Mutating a minibinder against an M67 family metallopeptidase from Metabacillus

Target: MEINEKLFFTEYCLKEIINHGVKYLPNEVCGILSGTNNCIQSVWKLKNELNSDRRFYVGKGVVKCTLKLIEQRGHEVLGIYHSHPATSPIPSTSDIINHPDPNVKMIIISYKKITPVVKCFKIHNQQFKEILFLVKQ

Starting binder: MSELIRYLREQLRRLQQMTDIEEIRDLAYTIIVIILFMLPDDEYAEGIEILREVLRFAERAKRTFNFSAIQRIELYFLMWFIEGAIRFLKRRMQ

Structure prediction before any mutation:
Amino acid sequence: MEINEKLFFTEYCLKEIINHGVKYLPNEVCGILSGTNNCIQSVWKLKNELNSDRRFYVGKGVVKCTLKLIEQRGHEVLGIYHSHPATSPIPSTSDIINHPDPNVKMIIISYKKITPVVKCFKIHNQQFKEILFLVKQ
Amino acid sequence: MSELIRYLREQLRRLQQMTDIEEIRDLAYTIIVIILFMLPDDEYAEGIEILREVLRFAERAKRTFNFSAIQRIELYFLMWFIEGAIRFLKRRMQ
């Protein structure tokens, strides 16, 4: 069942999302992951355009512009990610309900433990299932 | 009560009549920005209620309208930011 649907990260991209989350603790971060052939090859950080005390503000049109850049690179959107600075790497009810599409994976980076934990999920019909991922050089 | 809250409530009513994703995004962002940057602290409770209404509308719009996959990703991050704004205002009220 999982044989031809494995998700891959380049080592660089995995390190990038972990580092993004660490840099802005205790605030949440988010972004978009793109690539080809189920391999995440680019990280698109959705930065707070204000000072750090307003971490959740992203300028109007930034998401749309990012999606256009992904298309121009010849990539597809493979995932969306956000961090859990203090909670486990499990999707919230909001995460599940609001998820855009089952072909887009949800990636959560938890900093609840000293060592960050990254998990990937397929979200479909308001249910979630953890998906294993592999790291490519 | 305040002029700003009355203005925001009017914009919320306009938002709830919209069907186009570009218009929804633009007006929702305007409401969020005014609440985050212009609303005085003593009106944060009303600001939170308005943001909850924007969030409920966005959730209904996602289910009701035939948005593309890309449009649904835009809406996901809009909802994520609204939830973040609510949490921010709640922290500032303590």

Nothing here has been tested in the laboratory; the structures and outcomes alike are a model's predictions.

1. What does Y to T at position 76, in the binder's fourth helix, do? Prediction: The variant ranks lower than the starting design. Tyrosine lies against target I80, N98, P100 and M106. Threonine keeps N98 and P100 and hydrogen-bonds to the N98 backbone, but no longer reaches I80 or M106. The lost hydrophobic contact probably outweighs the new bond.

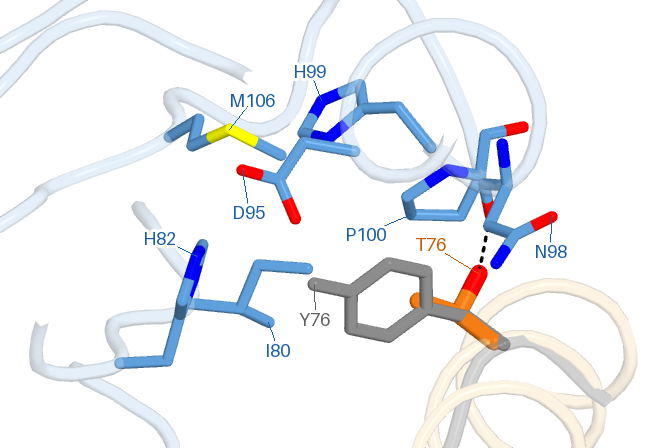
Y to T at position 76 near target I80, N98, P100 and M106, with the old side chain gray, the new one orange and target residues blue. Here and below, any dashes link polar atoms that lie close in one sampled model; the discussion ignores those that don't recur across predictions.

2. How do F to P at position 37 and Y to D at position 76 fare together? Prediction: The pair ranks far lower. Binder F37, in helix 2, rests on target L50 and Y57, but the variant has no reliable placement, so its contacts are unknown. Proline may disturb the helix, and aspartate may suit the partly hydrophobic site of Y76 poorly.

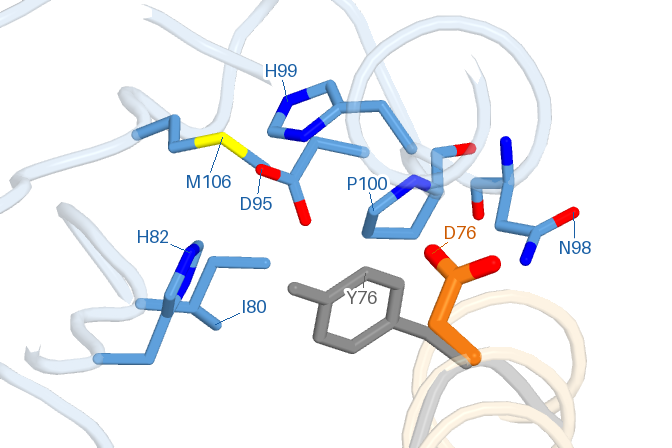
Y to D at position 76, superposed on the earlier design's pose, near target I80, N98, P100 and M106.

3. What follows from R to I at position 72 with F to M at position 88, both in helix 4? Prediction: The design ranks lower. Isoleucine still touches target P100 but gives up arginine's hydrogen bond to that backbone and its salt bridge to D101. Methionine settles against target D53 and F56, where phenylalanine only grazes D53 and R54. The missing polar links are a plausible cause, though neither mutation is tried alone.

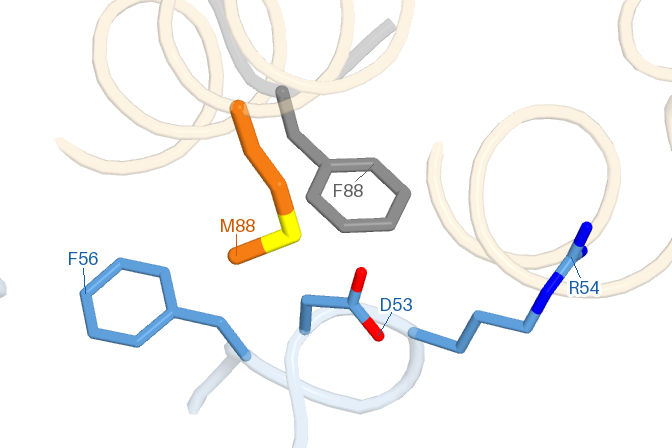
F to M at position 88 beside target D53, R54 and F56.

4. What about F to E at position 81 and E to I at position 83? Prediction: This variant ranks far lower. Binder F81, in helix 4, covers target C30, F56 and V58, whereas glutamate leaves that hydrophobic patch for Y57. Isoleucine cannot reproduce the hydrogen bond from binder E83 to target S94. Each swap seems to put the wrong polarity in its spot.

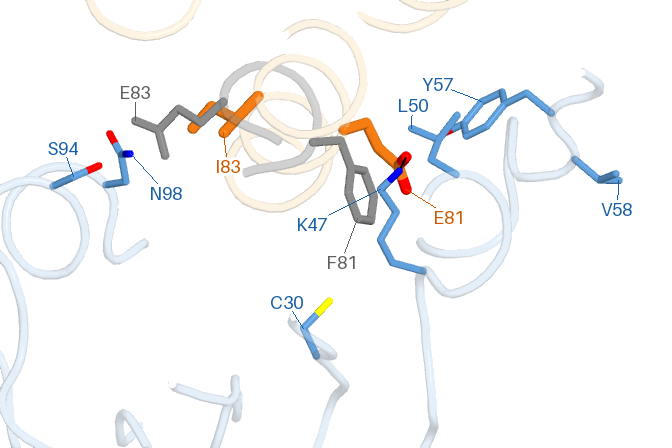
F to E at position 81 and E to I at position 83, with target C30, Y57, V58 and S94.

5. How does the binder respond to W to F at position 80 plus A to E at position 85? Prediction: It ranks higher, and both helix 4 mutations enter the incumbent, the best design so far. The smaller ring keeps target E28, C30 and H82, losing only V29. Glutamate forms a salt bridge with target R55 where alanine made no lasting contact, and binder D26 pairs with target K60. Charge pairing may help, but the mutations share the credit.

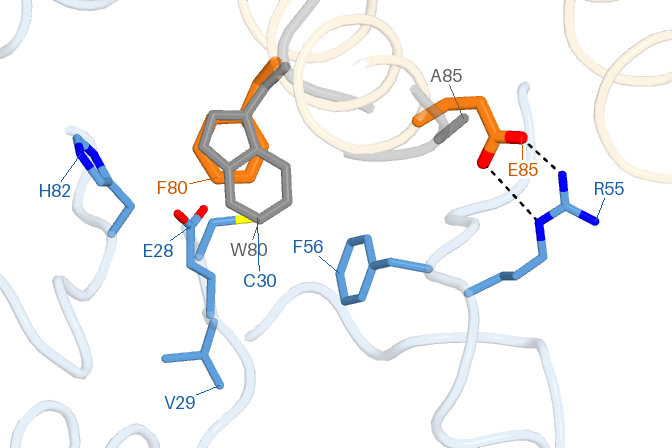
W to F at position 80 and A to E at position 85, with target E28, C30, R55 and H82.

6. Where do K to Q at position 62 and F to Y at position 88 leave the design? Prediction: It ranks about level with the incumbent, which stays. Binder K62, in helix 3, hydrogen-bonds to the backbone of target I97, N98 and H99, a stretch glutamine merely brushes. Tyrosine keeps target R55 and adds R54. The effects may cancel, or both may be small.

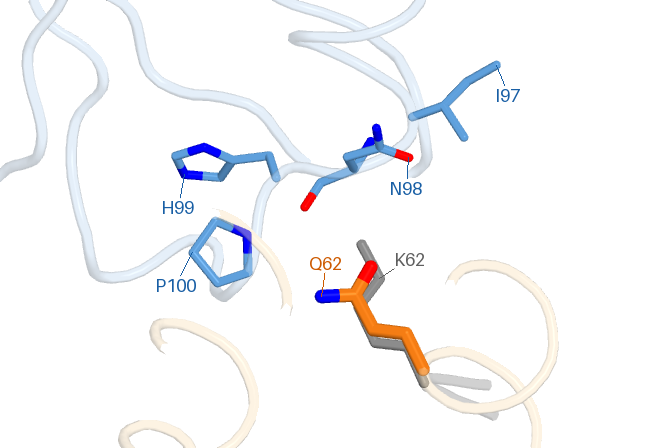
K to Q at position 62 beside target I97, N98, H99 and P100.

7. What comes of R to Y at position 25 and A to L at position 69? Prediction: The pair ranks higher and is carried forward. Binder R25, in helix 2, sits near the similarly charged target K64; neutral tyrosine only skims K60. Leucine, in helix 4, reaches target D101, which alanine does not, and binder Y29 gains a hydrogen bond to the target's K60 backbone. Less repulsion and added contact could both contribute.

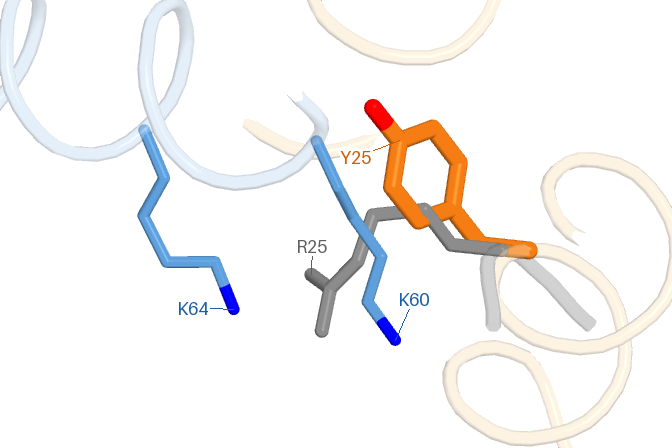
R to Y at position 25 near target K60 and K64.

8. How does L to R at position 36 combine with F to I at position 81? Prediction: The result ranks far lower. Binder L36, in helix 2, lies against target R55 and Y57 and makes a backbone hydrogen bond to R55; arginine touches only L50. Isoleucine loses the ring's contacts with target F56 and V58. A positive charge near R55 may be unwelcome, and hydrophobicity alone may not suffice at 81.

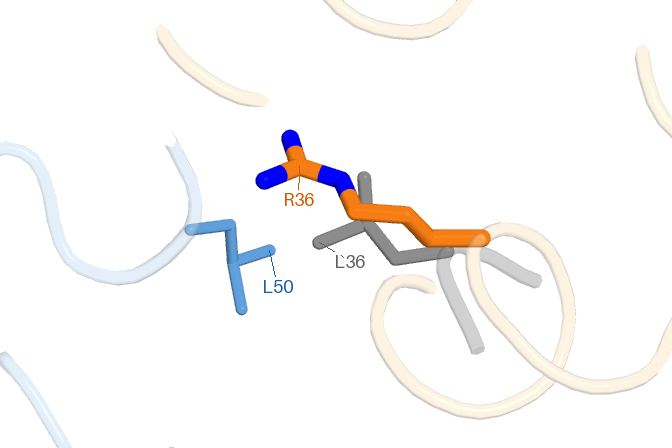
L to R at position 36 near target L50, with the old binder superposed on the new pose.

9. What happens with I to P at position 35 and E to D at position 85? Prediction: The design ranks lower. Proline removes a glancing contact with target R55 and may strain helix 2. Aspartate keeps the negative charge but loses the salt bridge to R55, probably because it is shorter.

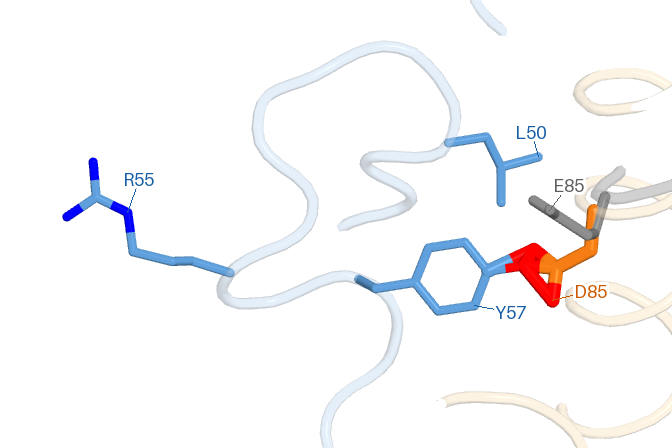
E to D at position 85, with target L50, R55 and Y57.

10. How do Y to W at position 25 and Y to H at position 29 compare with the incumbent? Prediction: They rank lower. Tryptophan makes fuller contact with target K60. Histidine still touches target Y57 and K60, but trades tyrosine's hydrogen bonds to the V58 and K60 backbone for a bond to Y57. Those backbone bonds may be the more valuable ones.

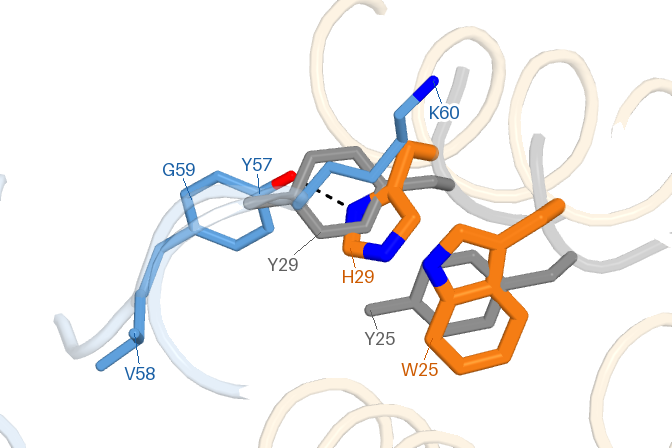
Y to H at position 29 and Y to W at position 25, beside target Y57, V58, G59 and K60.

11. What is the effect of I to Y at position 32, in helix 2? Prediction: The variant ranks higher and becomes the incumbent. Isoleucine has no consistent partner, while the longer, hydroxyl-bearing tyrosine hydrogen-bonds to the backbone of target F56. That bond likely explains the gain, which comes even though binder K62 loses its bond to target I97 and binder F80 leaves target E28.

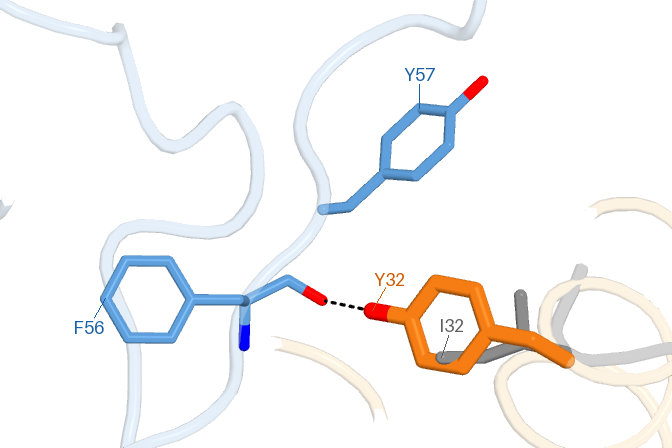
I to Y at position 32 beside target F56 and Y57.

12. And M to R at position 79, in helix 4? Prediction: It ranks lower. Arginine keeps methionine's contact with target N98 and adds a hydrogen bond to S94 and a salt bridge to D95. Meanwhile, binder Y76 loses target H99 and binder E83 loses close contact with S94. The contacts do not clearly explain the drop.

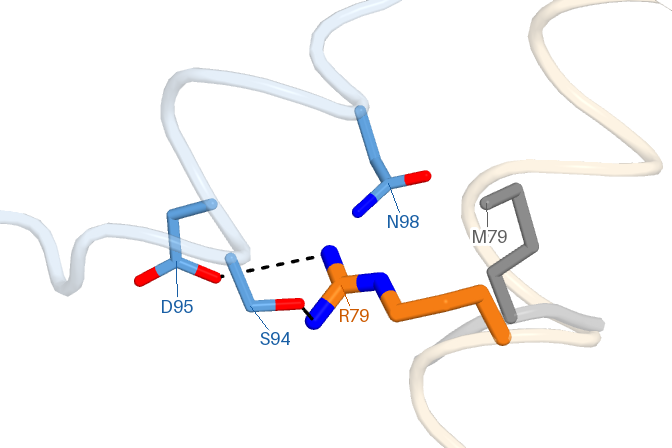
M to R at position 79 near target S94, D95 and N98.

13. What do R to K at position 14 and Y to D at position 76 bring? Prediction: The design ranks far lower. Position 14, in helix 1, stays clear of the target with either residue. Aspartate keeps target N98 and P100 but loses I80, H99 and M106. It is the likelier cause, putting a short, charged side chain where a large ring meets hydrophobic residues.

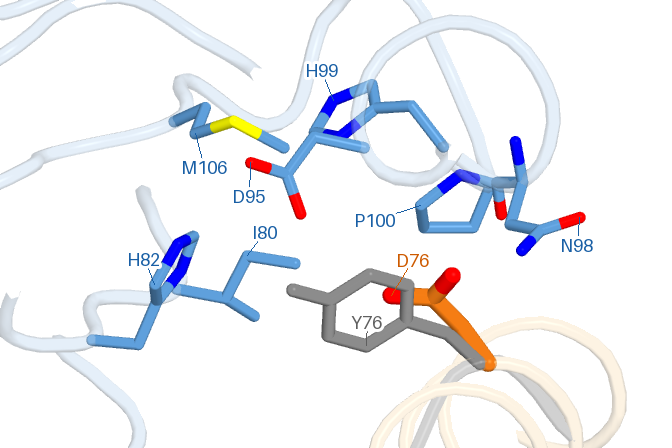
Y to D at position 76 among target I80, N98, H99, P100 and M106.

14. How does L to V at position 36 fare? Prediction: The rank is essentially unchanged, so leucine stays. Valine preserves the backbone hydrogen bond to target R55 and the contact with Y57, and leans on R55 instead of L50. Nearby contacts are both gained and lost. The position appears to tolerate a smaller hydrophobic residue.

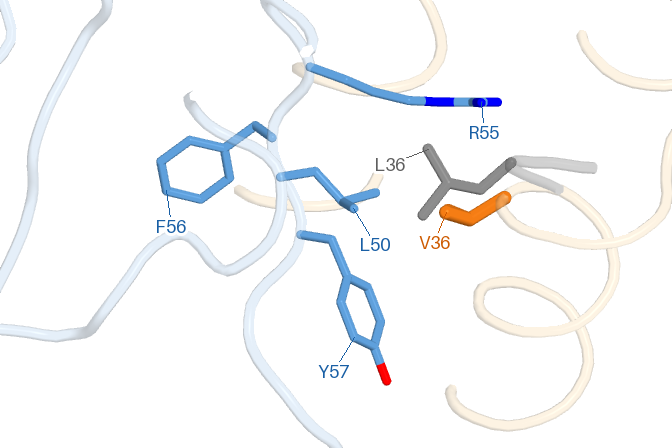
L to V at position 36, with target L50, R55 and Y57.

15. What results from E to D at position 74 with Y to I at position 76? Prediction: The pair ranks far lower. Aspartate, like glutamate, touches target V63 and K64. Isoleucine retains target N98 and P100 but misses I80, H99 and M106. Polar, charged and hydrophobic replacements all lose I80 and M106, suggesting that tyrosine's reach matters, though position 74 may add to this drop.

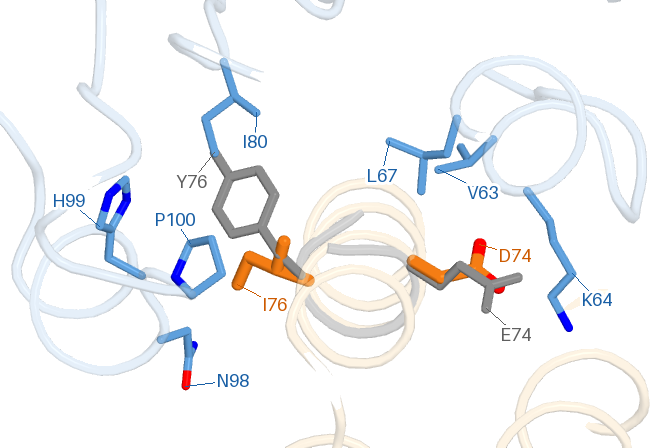
Y to I at position 76 and E to D at position 74, with target V63, K64, I80, N98 and P100.

16. What does Y to N at position 29 change? Prediction: The variant ranks lower. Tyrosine rests against target K60 and hydrogen-bonds to the V58 and K60 backbone, while asparagine only grazes K60. Like histidine, it can form hydrogen bonds but seems too short to make these.

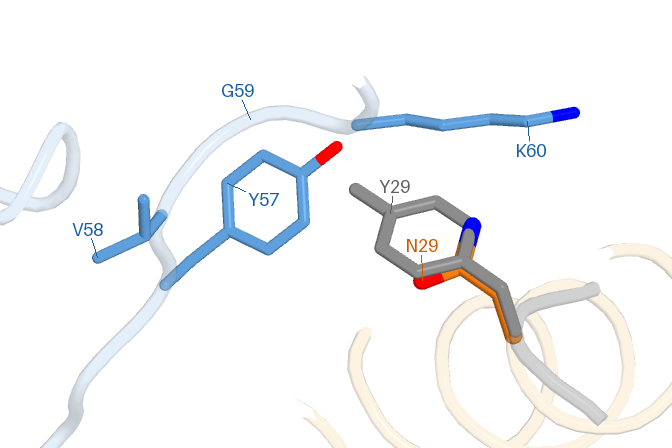
Y to N at position 29 beside target V58, G59 and K60.

17. How do L to F at position 36 and F to K at position 81 work together? Prediction: The design ranks far lower. Phenylalanine at 36 keeps leucine's contacts and also lies against target R55. Lysine hydrogen-bonds to the target's V58 backbone but abandons the hydrophobic contact with C30, F56 and V58. Every variant lacking the ring at 81 falls steeply, which implicates that position, although each carries another mutation.

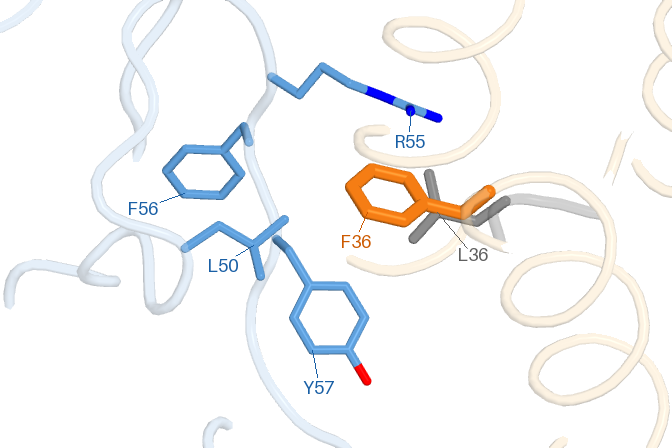
L to F at position 36 among target L50, R55, F56 and Y57.

18. What is the outcome of F to Y at position 37 with K to E at position 62? Prediction: It ranks lower. Tyrosine keeps target L50 but loses Y57. Glutamate forfeits the hydrogen bonds to the target's N98 and H99 backbone, as it cannot donate them the way lysine does. Glutamine at 62 also lacks these bonds without a drop in round 6, so the negative charge or the change at 37 may matter more.

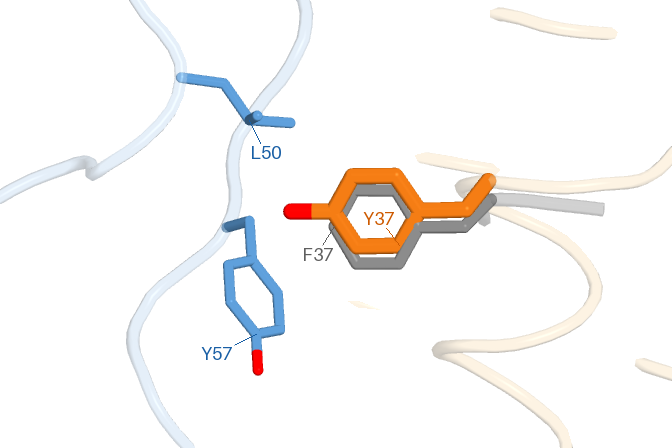
F to Y at position 37 beside target L50 and Y57.

The best design comes from round 11. It ranks far higher than the start, has a confidently predicted interface, and carries Y25, Y32, L69, F80 and E85.

Final binder: MSELIRYLREQLRRLQQMTDIEEIYDLAYTIYVIILFMLPDDEYAEGIEILREVLRFAERAKRTFNFSLIQRIELYFLMFFIEGEIRFLKRRMQ

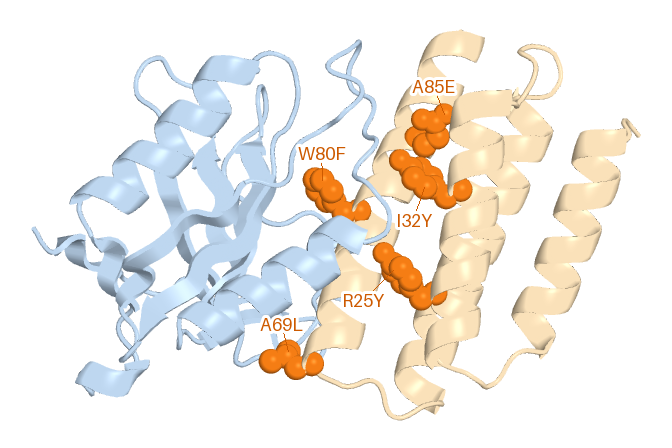
The final complex, with the target pale blue, the binder pale orange and side chains that differ from the start as orange spheres.

The predictions favor an aromatic face on binder helix 4: Y76 reaching target I80 and M106, F81 covering C30, F56 and V58, and F80 beside H82. Binder I73 and F77 also make hydrophobic contacts but are never varied. On helix 2, the model prefers tyrosines at 29 and 32, long enough to bond to the target backbone at F56, V58 and K60, and hydrophobic residues at 36 and 37 against target L50 and Y57.

Around this core, the favored designs pair binder E85 with target R55 and binder R72 with target D101, keep binder E83 bonded to target S94, and have a neutral residue at 25 and leucine at 69. Most of this evidence comes from paired mutations. The predictions argue against small or charged replacements at 76 and 81, shorter side chains at 29 and 85, proline in helix 2, and assuming that an extra salt bridge, as at 79, must help.